Target, a DUF4411 family protein from Actinomycetes: MYLLDANIFIQSNRAHYGLDFVPAFWDWLDDSYNAGLLKSIKKVGDEISAGNDDLTTWAANRPYLFATLDSSCGPHLAKLSQWATTHHFTQAAINDFLSVADYQLVAYARAHNMTVVTMEKADPKRKNKIKIPDACVAMGVKWKGPFDMLRDEKASFVLK

Starting design, an 89-residue minibinder: NSRLVSFLQFLLNFMRMDVEEARERARRRGRRGRASARERRALRELKRVAREIERALRRVARGEEVSDERLKELIDQSIDALVEYRDAI

The site was mostly helical, with a nonpolar middle that included target Ala24, Phe25, Phe147 and Leu150, and charged residues such as Asp27, Asp148 and Arg151 nearby. Binder helix 1 ran from target Asp27 and Leu159 past Phe25 to Ala15. Binder helix 3 ran from target Ser156 past Arg151 to Lys121, and both helices touched target Phe147.

All structures and effects on binding described here came from computation, and none was measured. Each trial was compared with the reference, the top-ranked design up to that point, beginning with the starting design.

## Trial 1: F7D

F7D ranked far worse and was dropped. Binder Phe7, in helix 1, had rested among target Ala24, Phe25, Leu150, Ala155 and Leu159. With Asp7, the model could not place the binder reliably. Burying a carboxylate strips away its water, and these nonpolar side chains probably offered nothing in return.

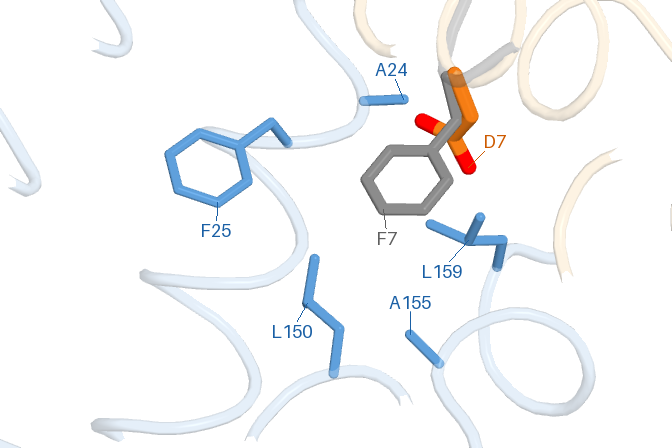
F7D laid onto the earlier design's pose, with the old side chain gray, the new one orange, and target Ala24, Phe25, Leu150, Ala155 and Leu159 blue. Only one of the repeated predictions is pictured each time, with dashes for its possible hydrogen bonds; a bond that most other predictions lack is treated as absent in the text.

## Trial 2: I79L

Predicted affinity rose with I79L, and this variant became the reference. In helix 3, binder Ile79 had touched target Arg151, whereas Leu79 also reached Phe147 and Leu150. Next door, binder Asp80 gained a salt bridge to target Arg151. Leucine is the same size as isoleucine but branches farther from the backbone, so the gain likely reflected a closer match in shape.

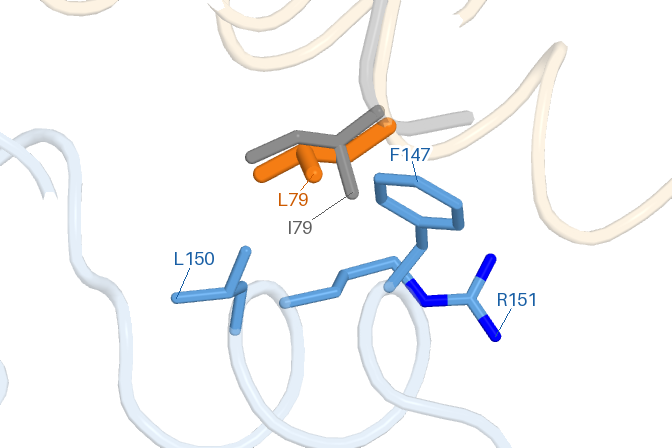
I79L with target Phe147, Leu150 and Arg151.

## Trial 3: L82I

L82I gave a far poorer predicted binder, so Leu82 stayed. This helix 3 residue had leaned against target Phe147, and after the edit no dependable binding arrangement emerged. Moving the branch toward the backbone may have spoiled the fit against the ring or crowded the helix. Even an exchange of isomers could matter greatly.

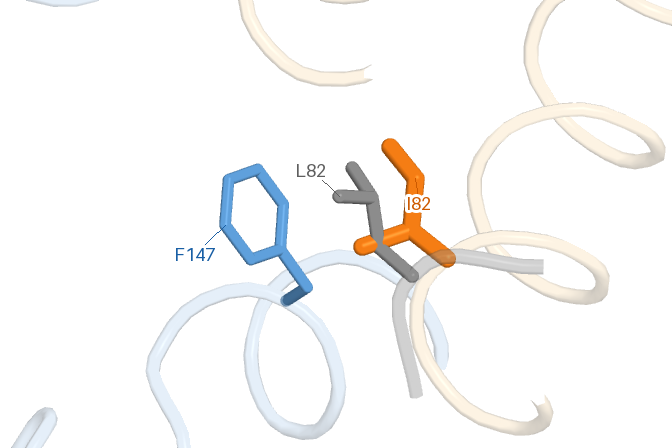
L82I beside target Phe147.

## Trial 4: F10M

F10M left the ranking about the same and was not adopted. Binder Phe10, in helix 1, had contacted target Ser12, His16 and Phe25, while Met10 lay against Val22 and Phe25. Binder Met17 also lost touch with target Ala15. A flexible nonpolar chain apparently stood in for the ring, suggesting that aromaticity was not essential here.

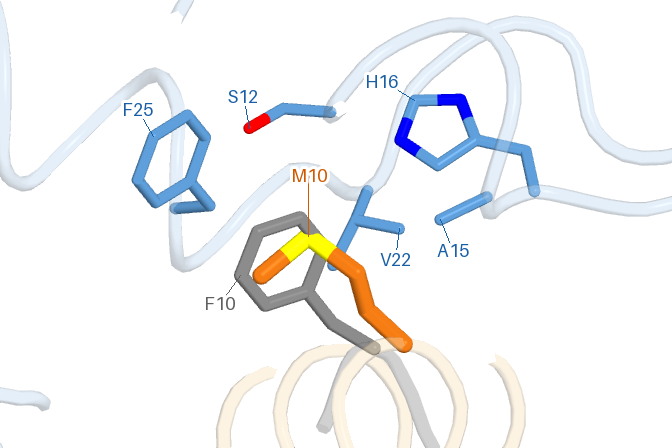
F10M among target Ser12, Ala15, His16, Val22 and Phe25.

## Trial 5: L79M

The L79M variant was expected to be a weaker binder, and the reference kept Leu79. Binder Met79 still met target Leu150 and Arg151 but no longer touched Phe147. Isoleucine had also missed that ring, which suggested that leucine owed its advantage over both to reaching it.

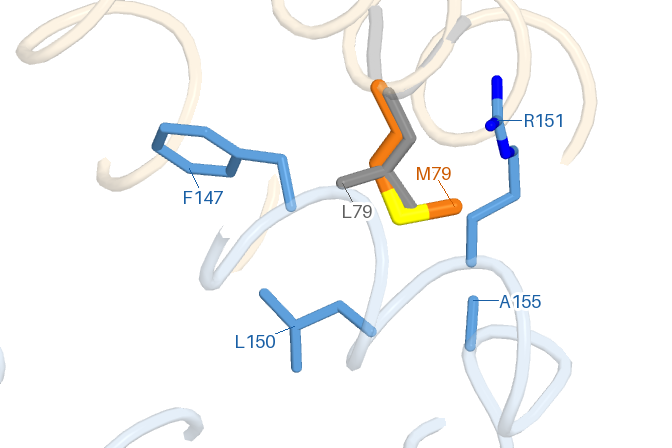
L79M with target Phe147, Leu150, Arg151 and Ala155.

## Trial 6: R3S

With R3S, predicted affinity was essentially unchanged, and the reference stood. Near the start of helix 1, binder Arg3 had formed a salt bridge with target Asp27 and touched Leu159. Ser3 gave up the bridge, kept the Leu159 contact and hydrogen-bonded to the backbone of target Lys160. The new bond may have offset the loss, or the bridge may have been worth little, as is common for charge pairs exposed to water.

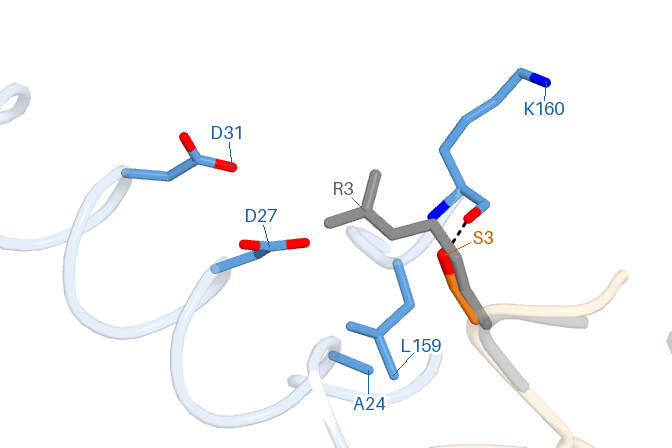
R3S near target Ala24, Asp27, Asp31, Leu159 and Lys160.

## Trial 7: S6I

Predicted affinity fell sharply with S6I, which was discarded. Binder Ser6, in helix 1, had made a hydrogen bond to the backbone of target Ala24. The Ile6 variant could not be positioned on the target with any certainty. Isoleucine has no hydroxyl and is bulkier, so the lost bond, crowding or both could have been responsible.

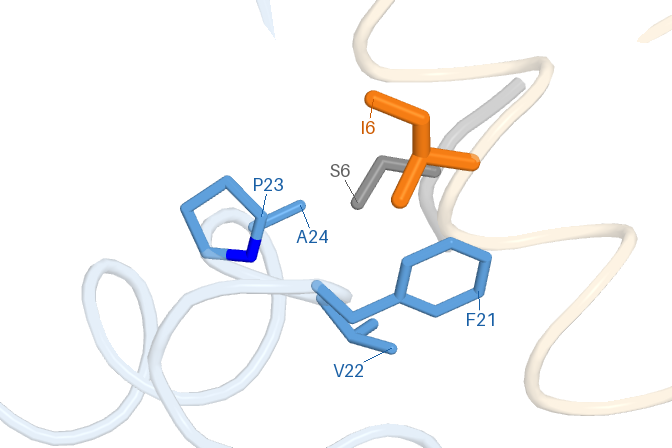
S6I beside target Phe21, Val22, Pro23 and Ala24.

## Trial 8: F14E

F14E ranked worse and was not kept. From helix 1, binder Phe14 had spanned target Gln11, Ser12, Ala15, Met119 and Phe147, of which Glu14 retained only Phe147. Binder Phe10 traded target Ser12 for Phe147, and binder Asn13 lost its hydrogen bond and other contact with target Ala15. A charged side chain probably could not replace the broad nonpolar ring, and its neighbours seemed to shift as a result.

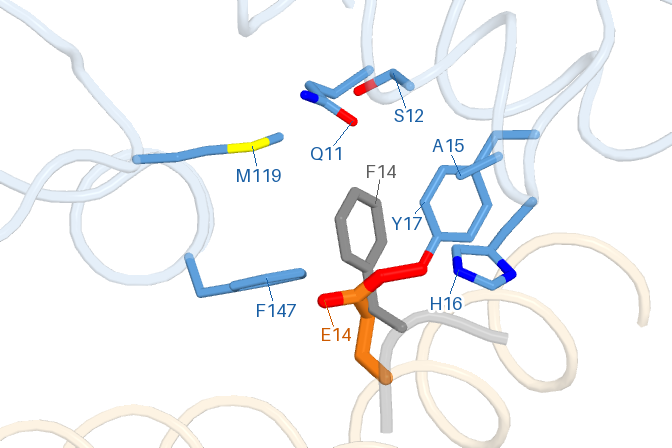
F14E with target Gln11, Ser12, Ala15, His16, Tyr17, Met119 and Phe147.

## Trial 9: F7M

F7M produced a better predicted binder and joined I79L in the reference. Binder Met7 kept the contacts that Phe7 had made with target Ala24, Phe25 and Leu159 but lost Leu150 and Ala155, so the contacts alone did not explain the gain. Methionine may have settled into the pocket with less strain than a rigid ring, while supplying the nonpolar surface that aspartate lacked.

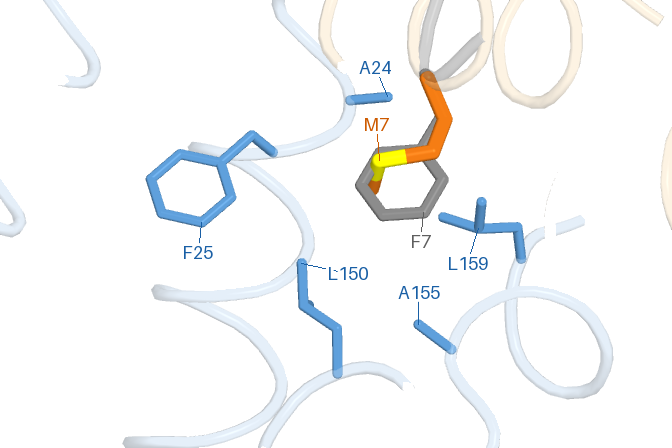
F7M among target Ala24, Phe25, Leu150, Ala155 and Leu159.

## Trial 10: I89W

I89W made the design much less likely to bind, by the model, and was rejected. Ile89, in the loop ending the binder, had only grazed target Lys121, whereas Trp89 hydrogen-bonded to it through its own backbone. Far away, binder Arg3 exchanged its salt bridge with target Asp27 for a hydrogen bond to the Lys160 backbone. These changes did not readily explain so large a drop, though the bulky indole found no packing partner on the target.

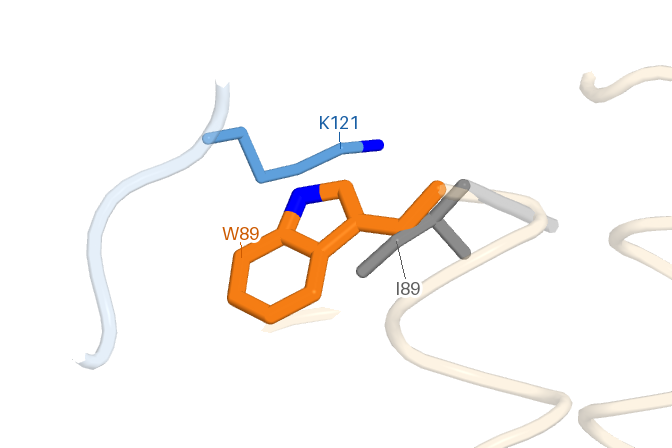
I89W next to target Lys121.

## Trial 11: N13I

N13I ranked far worse, leaving the reference unchanged. Binder Asn13, in helix 1, had touched target Ala15 and hydrogen-bonded to its backbone. Ile13 lay against target Ala15 and His16, but its side chain could make no such bond. Binder Arg3 also lost contact with target Lys160, as did binder Met7 with target Phe25. Extra nonpolar surface was apparently a poor trade for a directional bond that may have helped to position the helix.

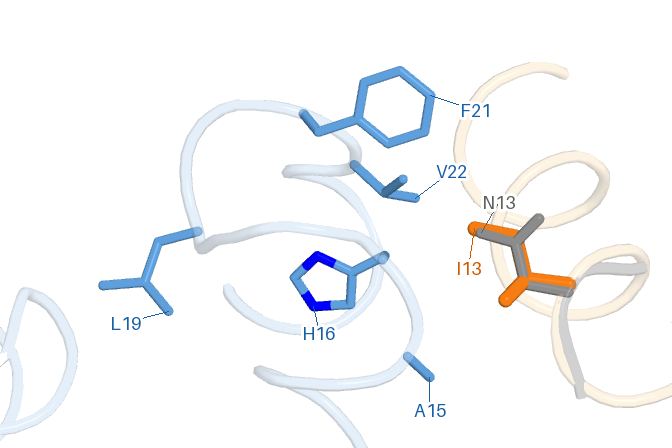
N13I with target Ala15, His16, Leu19, Phe21 and Val22.

## Trial 12: I53S

The I53S variant was expected to be a stronger binder and became the reference, carrying F7M/I53S/I79L. Binder position 53 lay in helix 2, where neither isoleucine nor serine made lasting contact with the target. The contacts therefore gave no explanation, and an indirect effect on how the binder's helices sat together was only a possibility.

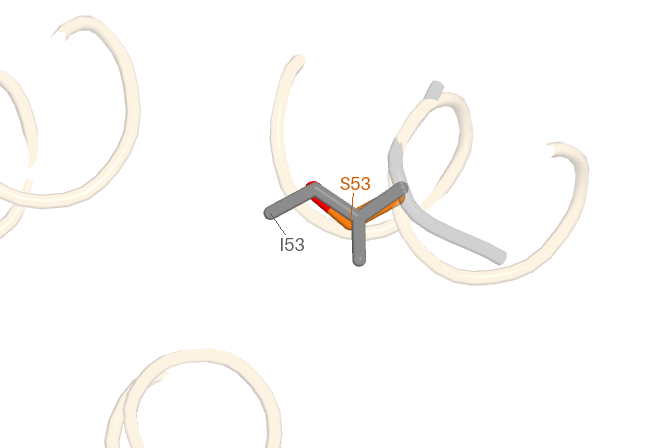
I53S, with no target residue near enough to be drawn.

## Trial 13: R86L

Predicted affinity fell with R86L, so Arg86 remained. Late in helix 3, both binder Arg86 and Leu86 rested against target Phe147 and used their backbone to hydrogen-bond with target Lys121. The unchanged contacts left the cause open. Arginine's positive charge may have eased the repulsion between neighbouring binder Asp87 and target Asp148.

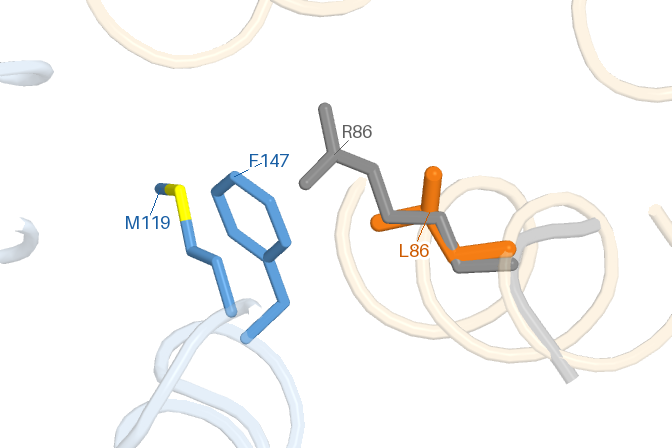
R86L near target Met119 and Phe147.

## Trial 14: F14E

Made now in the F7M/I53S/I79L background, F14E gave a far poorer predicted binder and was again set aside. Binder Phe14 had covered target Ser12, Ala15, Met119 and Phe147, while Glu14 touched Tyr17 and Phe147. Binder Phe10 again moved from target Ser12 to Phe147, and binder Leu4 parted from target Leu159. The penalty was larger than before, and its appearance in both backgrounds supported the inference that this patch preferred a large nonpolar group to a charge.

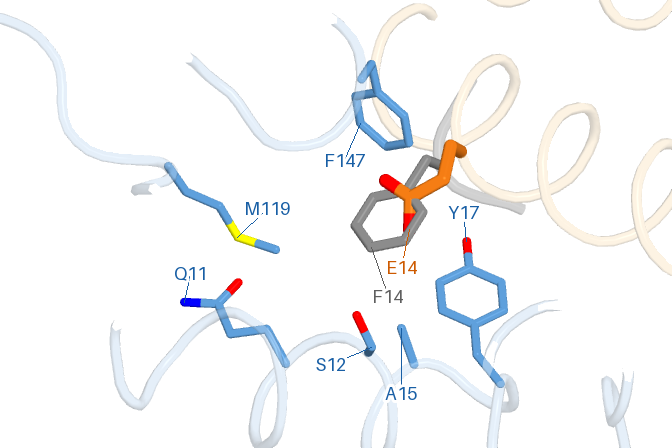
F14E with target Gln11, Ser12, Ala15, Tyr17, Met119 and Phe147.

## Trial 15: L79Q

By the model, L79Q was far less likely to bind, and Leu79 was retained. The binder's leucine had nestled against target Phe147, Leu150 and Arg151, whereas the glutamine variant yielded no trustworthy complex. Its polar amide was probably costly to bury there, in keeping with the earlier signs that this position responded to nonpolar fit.

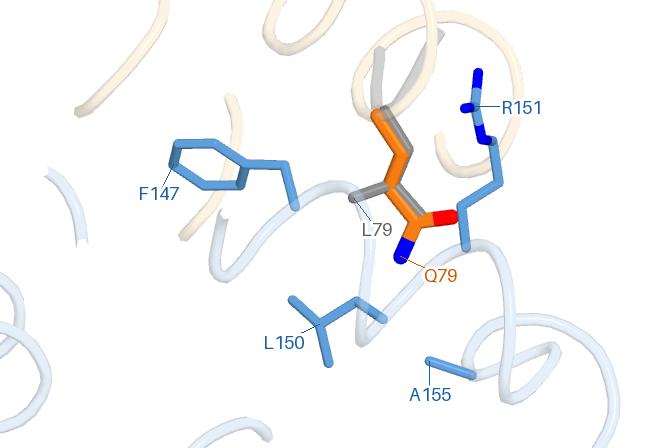
L79Q laid onto the earlier design's pose, with target Phe147, Leu150, Arg151 and Ala155.

## The design and its interface

The best design overall carried F7M/I53S/I79L. It ranked far better than the start, and its interface was predicted with confidence.

Final design: NSRLVSMLQFLLNFMRMDVEEARERARRRGRRGRASARERRALRELKRVARESERALRRVARGEEVSDERLKELIDQSLDALVEYRDAI

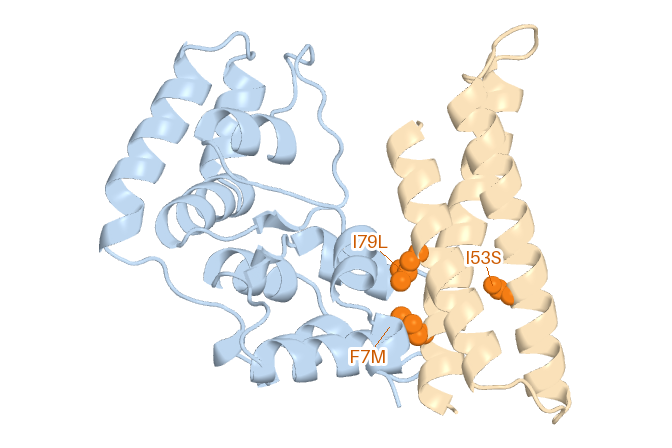
The whole final complex, with the target pale blue, the binder pale orange and the side chains changed by F7M/I53S/I79L as orange spheres.

The predictions favored a nonpolar binder face built from positions 7, 10 and 14 of helix 1 and positions 79 and 82 of helix 3. Methionine was preferred at 7, phenylalanine and methionine served about equally at 10, and phenylalanine suited 14. Leucine, touching target Phe147, ranked best of the residues tried at both 79 and 82.

Around that face, the model favored small polar side chains that hydrogen-bonded to the target backbone, namely binder Ser6 to Ala24 and binder Asn13 to Ala15. It preferred arginine to leucine at binder position 86, accepted arginine or serine at 3, and preferred serine at 53 for no reason visible at the interface. The choices to avoid, on these predictions, were an acidic residue at 7 or 14, glutamine or, less severely, methionine at 79, isoleucine at 6, 13, 79 or 82, and tryptophan at 89.